A binder for this site on a BLUF domain-containing protein from Gammaproteobacteria faces a mixed chemical problem: it must cover oily, aromatic side chains while satisfying the charges and backbone groups among them. The binder here is a nanobody, numbered sequentially along its chain. All structures and binding effects are computed, and however plausible, none has been measured.

Target: MPTPASEKQFGNSSEILISKTYLSRAVRPFIEEDLESLLVNCRENNAKVNVTGALLHHNDYFMQLLEGTSVEVEAVYARIAADPRHEVMSILFEDEISARFFPDWSMGYRAANMIPSKALNQVYESAKFDSKRFPINDFLMMFSDDK

Starting nanobody: QVQLQESGGGLVQAGGSLRLSCAASGSTSNILLMGWYRQAPGKEREFVAGILINGRTNYADSVKGRFTISRDNAKNTVYLQMNSLKPEDTAVYYCAVFKAEPLSGKPEYFDIKNYWGQGTQVTVSS

This is the structural model for those sequences.
């Protein structure tokens, strides 16, 4: 027996969440001080508007996942995309989600420990032309310390 | 810690189909990606298919169009539907999970850890 579709308002339980995942490239390598400042600023801004997510940083490349309401995620993304220190290369995912994947992080952060091959870097660059070419599994393997 | 349980492997004739399942249990928060790798005798383990936590799928070229990965978010279970199977698909198939594990003492920093299942044999006869 379905609950009537007209029952849209039910406290805060009817909030619609989205996820936006993008790939970007630094215009030039970030030094540690610039990265620390970026993280502090992003975490403060995200917390003010209940945006959560994760940032993976390998060499000059960033993959970021943002979560929150559409209005707040798009506002946060617009500010990030306008930052001249990097160039957005591709949108990897953008759609509704049923629950936050990283509810405790305003911006979780991980930098890679492994040096990428020249071939892998070329594949990363190809994602600018077709987001489906981005090798998410290979990208994530660069962050793993697994035996 | 994440435990992975694969099922659905077996022997099938070329052109046939199989469906693999992998259920994740234990500490399953912050999973980034679930997927399948395979290893044939004498070969290195290779990527087959993966699904990012938000739904984005990736496939190896060798299986694109024949295999479909899907996920049941409520059950933390990933499926691999394998159609039009070929003898070269014969391998042990491993479920893998990439998890974003919080670092102790460093707020909002994490490691990525891989977890692997024990594997399930798929054999495709001609």
């Amino acid at each position: 027996m379905p609950t009537p579709a007209s029952e849209k308002q039910f406290g805060n339980s009817s909030e619609i969440l989205i996820s936006k995942t993008y790939l970007s490239r630094a215009v030039r390598p970030f030094i540690e001080e610039d990265l620390e400042s970026l993280l502090v600023n992003c975490r403060e801004n995200n917390a003010k508007v209940n945006v959560t997510g994760a940032l993976l940083h390998h060499n000059d490349y960033f993959m970021q996942l943002l979560e929150g309401t559409s209005v707040e995620v798009e506002a946060v993304y617009a500010r990030i995309a306008a930052d001249p220190r990097h160039e957005v290369m591709s949108i990897l995912f953008e759609d509704e989600i049923s629950a936050r994947f990283f509810p405790d992080w305003s911006m979780g952060y991980r930098a890679a420990n492994m040096i990428p091959s020249k071939a892998l870097n070329q594949v990363y660059e190809s994602a600018k032309f077709d987001s489906k070419r981005f090798p998410i599994n290979d990208f994530l393997m660069m962050f793993s310390d697994d035996k | 810690q994440v435990q992975l349980q694969e099922s659905g492997g077996g022997l099938v004739q070329a052109g046939g189909s199989l469906r693999l399942s992998c259920a994740a249990s234990g500490s399953t928060s912050n999973i980034l990606l679930m997927g399948w790798y395979r290893q044939a005798p004498g070969k290195e383990r290779e990527f087959v298919a993966g699904i990012l936590i938000n739904g984005r799928t990736n496939y190896a070229d060798s299986v694109k169009g024949r295999f479909t990965i899907s996920r049941d978010n409520a059950k933390n279970t990933v499926y691999l539907q394998m159609n039009s199977l070929k003898p070269e698909d014969t391998a042990v198939y491993y479920c893998a999970v990439f998890k974003a594990e919080p670092l102790s003492g460093k707020p909002e920093y994490f490691d990525i850890k891989n977890y692997w299942g024990q594997g399930t044999q798929v054999t495709v006869s001609s």

Each variant is built on the best design so far and compared with it. Substituted residues are the binder's, and the partners they touch are the target's.

The first variant makes G50K and L52Y in CDR2, where Gly50 grazes Asn137 and Leu52 rests against Ile136. Predicted affinity is much lower. No reliable pose emerges, perhaps because the larger side chains lack room.

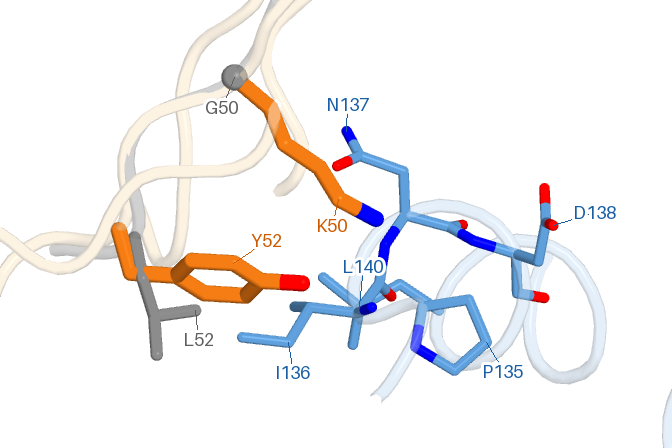
G50K and L52Y, overlaid on the earlier pose near Ile136 and Asn137, with old side chains gray, new ones orange and target residues blue. Throughout, dashed lines are the polar contacts of just the one model drawn; the discussion ignores those that don't recur across predictions.

F110V and N114Y alter CDR3. Phe110 nestles among Ala54, Leu56, Trp105, Gly108, Tyr109 and Arg110, while Asn114 hydrogen-bonds to Ser144. Predicted affinity decreases sharply, leaving the complex unresolved. Valine probably underfills the ring's pocket, though either substitution could be responsible.

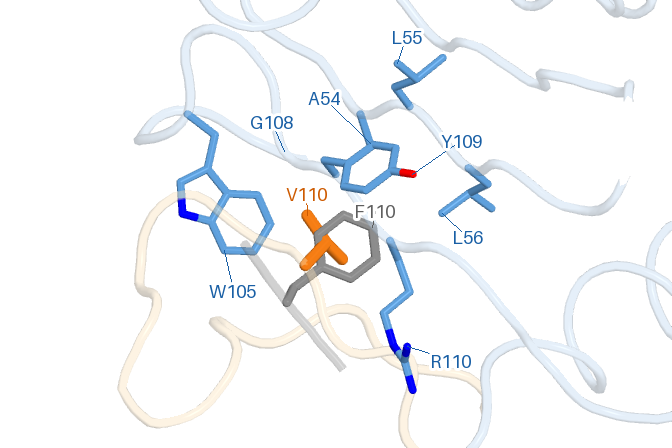
F110V beside the target's Ala54, Leu56 and Trp105.

N58T replaces a CDR2 hydrogen-bond partner of Asn137, and Y109W enlarges a CDR3 ring lying against the target's own Tyr109. This variant is a poorer predicted binder. Thr58 only brushes Asn137 and tryptophan finds no new partner, so the missing hydrogen bond is a plausible cost.

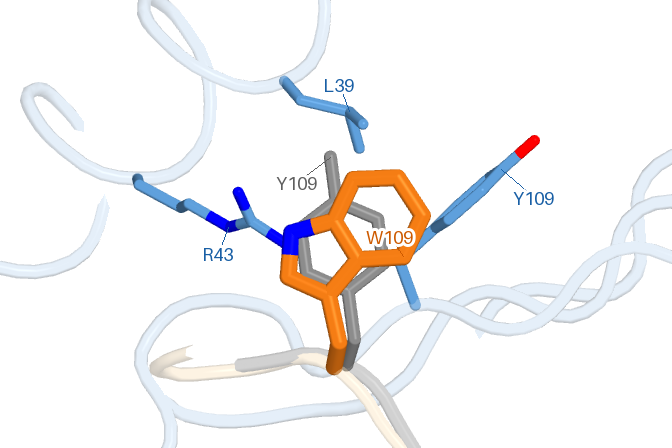
Y109W near the target's Leu39, Arg43 and Tyr109.

In CDR2, I53N and R56S replace Ile53, which touches Phe101, and Arg56, which lies across Phe93 and Ile136 and bonds to the Ser131 backbone. The pair is predicted to diminish binding greatly. Asn53 keeps its partner and adds a backbone hydrogen bond, but Ser56 hardly reaches Phe93, suggesting that arginine's length matters.

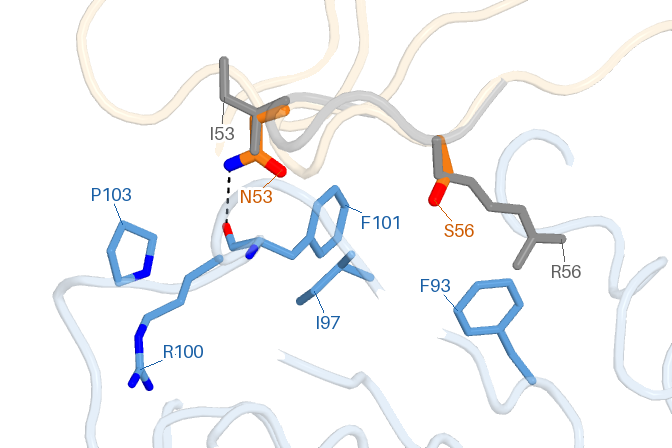
R56S and I53N near Phe93 and Phe101, with the old binder overlaid on the new pose.

Next come N30I, E108Y and F110M. Asn30 in CDR1 skims Phe101 and Phe102, and Phe110 fills its pocket. Glu108 in CDR3 forms a salt bridge with Arg43 and hydrogen-bonds to the backbone of Ser106, Met107 and Tyr109. Predicted affinity is far lower, with no dependable pose. Disturbing a polar network and a neighboring hydrophobic anchor together may be too much.

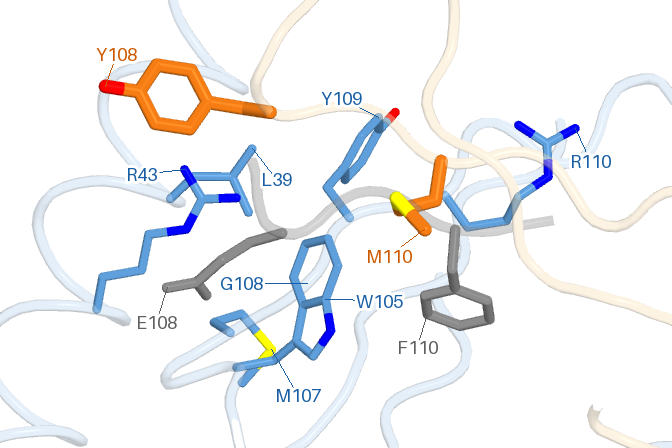
F110M and E108Y around Arg43, Trp105 and Tyr109.

P107G, E108T and D111L change a proline just touching Arg43, the networked glutamate, and an aspartate paired with Arg110. Predicted affinity decreases steeply, and the binder cannot be placed with confidence. Glycine may loosen CDR3 just as two salt bridges are removed.

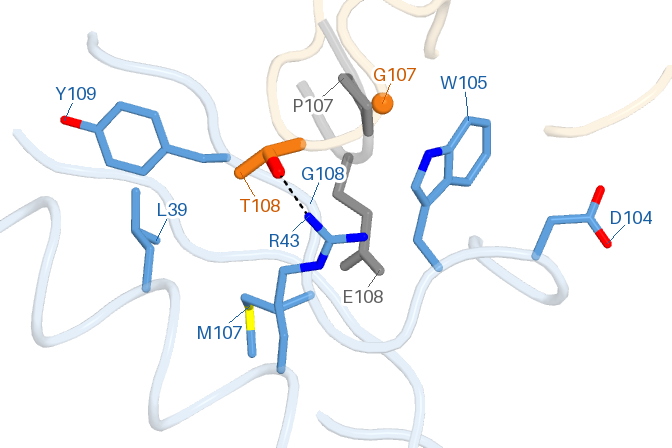
E108T and P107G near Arg43, Trp105 and Met107.

G55V, P107E and F110V replace a CDR2 glycine grazing Phe93, the proline by Arg43, and the pocket's phenylalanine. Predicted affinity is probably lower. Val55 and Glu107 make only glancing contacts. Val110 retains the backbone pairing with the target's Tyr109 and touches Phe102, but loses Ala54, Leu56 and Arg110, consistent with a side chain too short for the pocket.

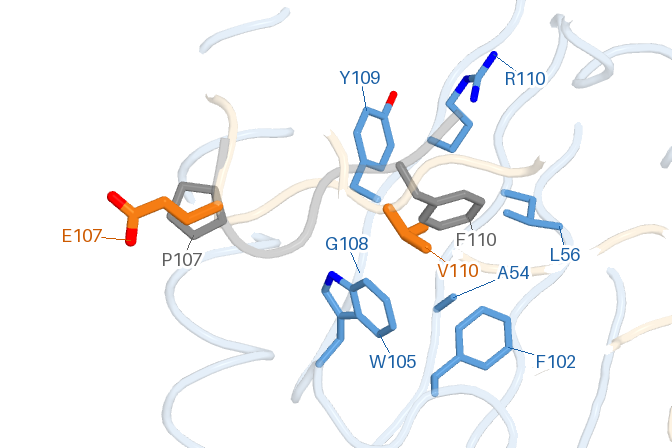
F110V and P107E around Ala54, Leu56 and Trp105.

Another variant combines L32K, G50P and F98Y. Leu32 in CDR1 contacts Phe102, Gly50 lies near Asn137, and Phe98 in CDR3 covers Leu140 and Met141. It is a much poorer predicted binder, without a credible pose. A charge and a hydroxyl may suit these oily surfaces badly, and proline could distort the binder's strand.

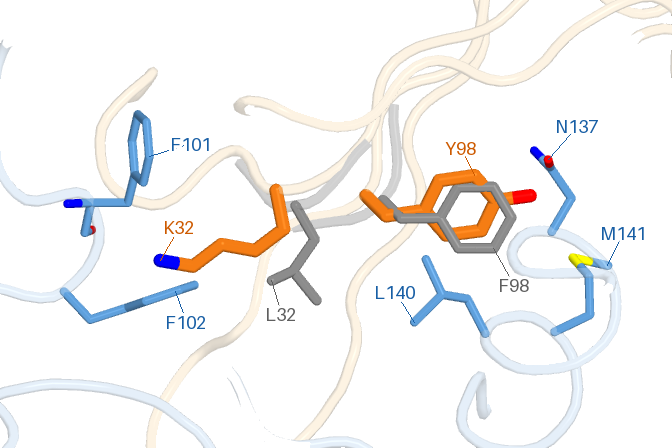
F98Y and L32K, overlaid on the earlier pose near Phe102, Leu140 and Met141.

L52T, I53N and R56N make three CDR2 positions small and polar, where the old residues cover Ile136, Phe101 and Phe93. Predicted affinity is much lower. All three still touch the target, but Asn56 loses Ile136 and the Ser131 hydrogen bond, again pointing to arginine's reach.

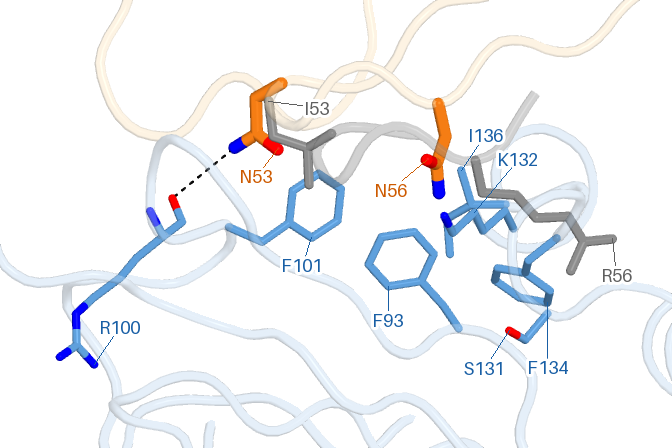
R56N and I53N near Phe93, Phe101, Ser131 and Ile136.

N54S shortens a CDR2 residue that bonds to Thr21 and touches Phe93 and Phe101, while D111R reverses the charge facing Arg110. Predicted affinity increases, and both substitutions are carried forward. Ser54 keeps only Phe101, Arg111 lies against Asp145, and the binder's Leu32, Leu52 and Ala100 gain aromatic contacts. That closer fit, or a positive charge near the target's acidic end, may outweigh the lost bonds.

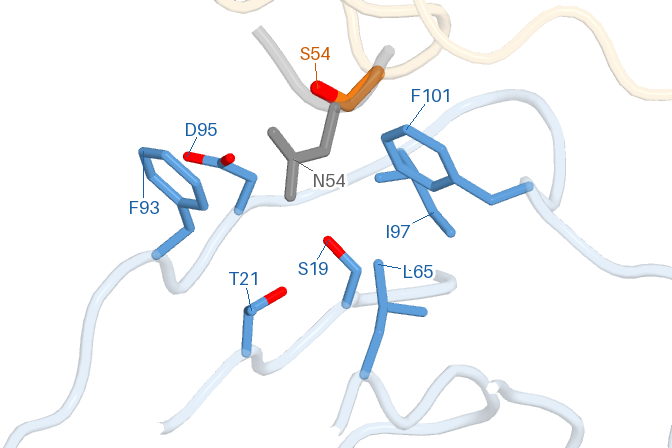
N54S near Thr21, Phe93 and Phe101.

L32I, F98Y and Y109P follow. Leu32 now touches both Phe101 and Phe102, Phe98 covers Leu140 and Met141, and the binder's Tyr109 meets the target's. The trio is predicted to diminish binding severely and yields no trustworthy pose. Proline may disrupt the adjoining backbone pairing, although F98Y has now appeared in two large losses.

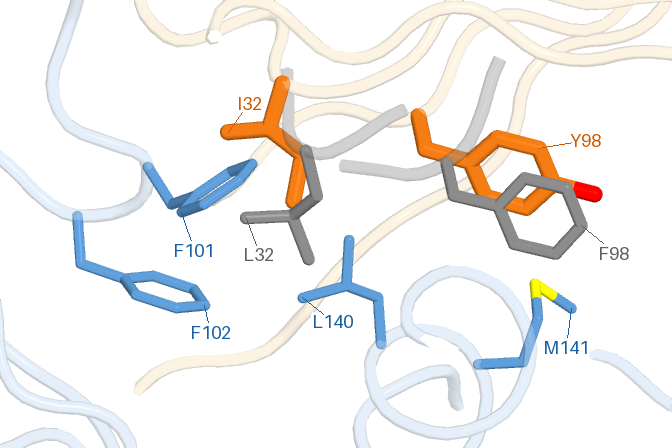
L32I and F98Y near Phe101, Phe102, Leu140 and Met141.

L33Y, I53N and A100I span all three CDRs. Leu33 contacts Asn137 and Leu140, Ile53 contacts Phe101, and Ala100 contacts Phe102 and Trp105. Predicted affinity is higher, making this the best design so far. Tyr33 adds Ile136, Ile100 adds Phe101, and Asn53 holds its partner. The larger side chains plausibly bury more hydrophobic surface, and I53N evidently can be tolerated, which casts further suspicion on the earlier Arg56 substitutions.

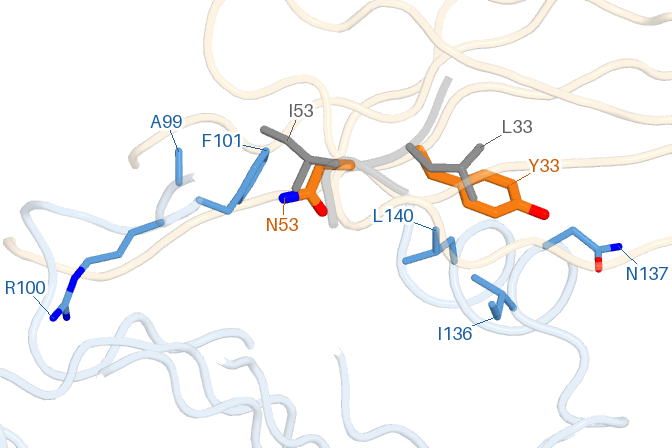
L33Y and I53N near Phe101, Ile136, Asn137 and Leu140.

N30G removes a side chain skimming Phe101, and R56N replaces an arginine that now touches Phe93 and forms a salt bridge with Asp95. Predicted affinity decreases. The pose shifts, leaving Gly30 with faint contacts and Asn56 just grazing Ser90. Arginine may help hold CDR2 in position.

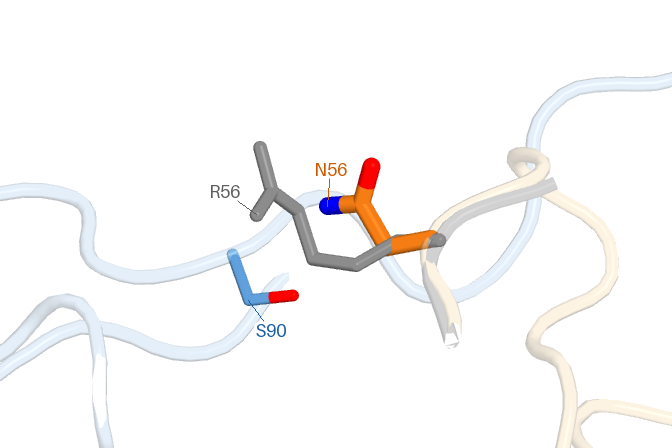
R56N near Ser90, with the old binder overlaid on the new pose.

Y33W and N58W enlarge two residues that meet Ile136 and Asn137. They come with I112P in CDR3, where Ile112 touches Phe143 and Ser144 and pairs with the Asp145 backbone. Predicted affinity is far lower, and no convincing complex forms. The tryptophans may crowd each other, and proline has no backbone NH to donate.

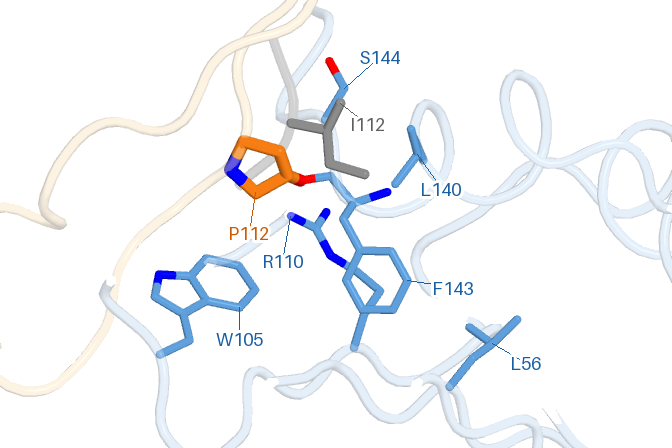
I112P near Leu140, Phe143 and Ser144.

S54K lengthens a serine lightly touching Asp95, Glu96 and Ile97, while I112H changes the isoleucine against Phe143. The result is a much poorer predicted binder whose placement is uncertain. Lysine would seem to suit its acidic neighbors, so a polar ring in a hydrophobic spot is the likelier, unproven cause.

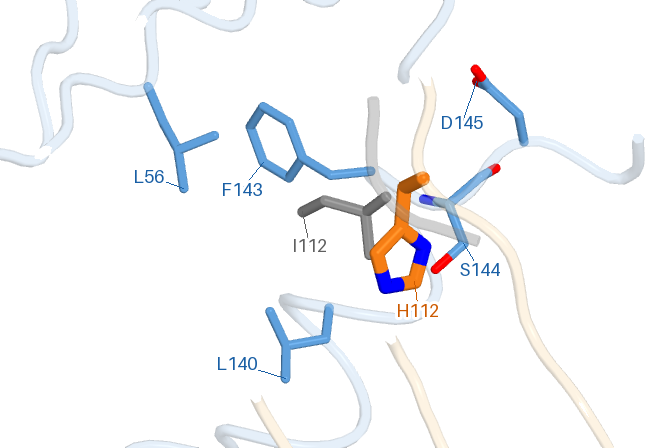
I112H, overlaid on the earlier pose near Leu56, Leu140 and Phe143.

S54Q, E108Q and Y109E replace that same serine, the glutamate paired with Arg43, and the tyrosine against the target's Tyr109. Together they are predicted to boost binding, and all are kept. Gln54 hydrogen-bonds to Asp95. Gln108 gives up the salt bridge but preserves the backbone bonds, adding a hydrogen bond to Ser106 and contact with Met107, while Glu109 still touches Tyr109. The added hydrogen bonds may explain the gain, though no substitution is tested alone.

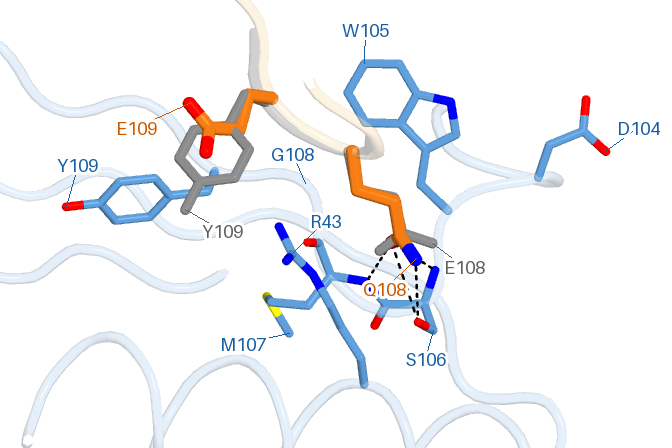
E108Q and Y109E near Arg43, Ser106, Met107 and Tyr109.

Y33L and Q54N restore two starting residues, replacing the tyrosine over Ile136, Asn137 and Leu140 and the glutamine bonded to Asp95. They accompany K99R, at a CDR3 position with no lasting target contact. Predicted affinity decreases greatly. Leu33 and Asn54 scarcely reach the target, Arg99 finds no partner, and the binder's Asn58 and Ile112 each lose a hydrogen bond. The longer side chains at 33 and 54 probably support the surrounding fit.

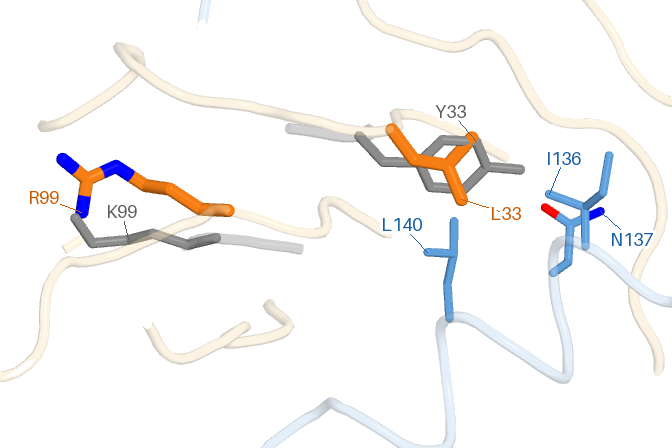
Y33L and K99R, with the target's Ile136, Asn137 and Leu140.

The best design overall carries L33Y, I53N, N54Q, A100I, E108Q, Y109E and D111R. Its modelled interface is confident, and its predicted affinity is far higher than that of the starting nanobody.

Final nanobody: QVQLQESGGGLVQAGGSLRLSCAASGSTSNILYMGWYRQAPGKEREFVAGILNQGRTNYADSVKGRFTISRDNAKNTVYLQMNSLKPEDTAVYYCAVFKIEPLSGKPQEFRIKNYWGQGTQVTVSS

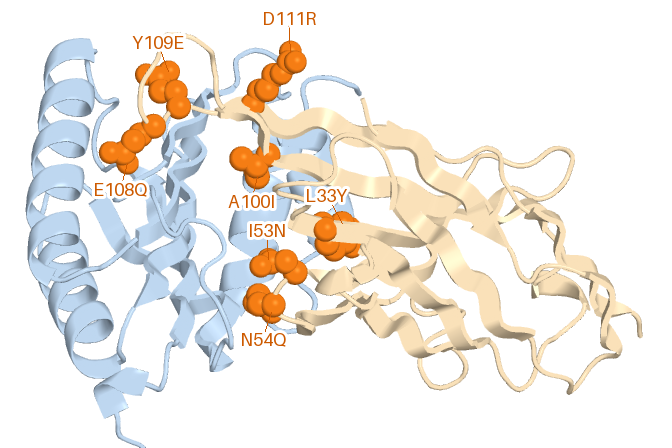
The final complex, with the target pale blue, the binder pale orange and side chains that differ from the start as orange spheres.

The predictions favor a binder that anchors CDR3 with phenylalanine at 110, in the pocket by the target's Ala54, Leu56 and Trp105, and pairs its backbone with the target's Tyr109. They also favor generous hydrophobic cover: tyrosine at 33 over Ile136 and Leu140, phenylalanine at 98 over Leu140 and Met141, isoleucine at 100 against Phe101, Phe102 and Trp105, and isoleucine at 112 against Phe143.

At the polar positions, reach and hydrogen bonding appear to matter most: Gln54 and Arg56 toward the target's Asp95, Asn58 toward Asn137, and Gln108 toward Ser106 and Met107. The starting salt bridges at binder positions 108 and 111 seem dispensable. With the caution that substitutions were always tested in groups, the predictions argue against shortening Arg56, replacing Phe110 with a smaller residue, putting polar groups on the hydrophobic anchors, crowding positions 50 and 58, or placing proline where the backbones pair.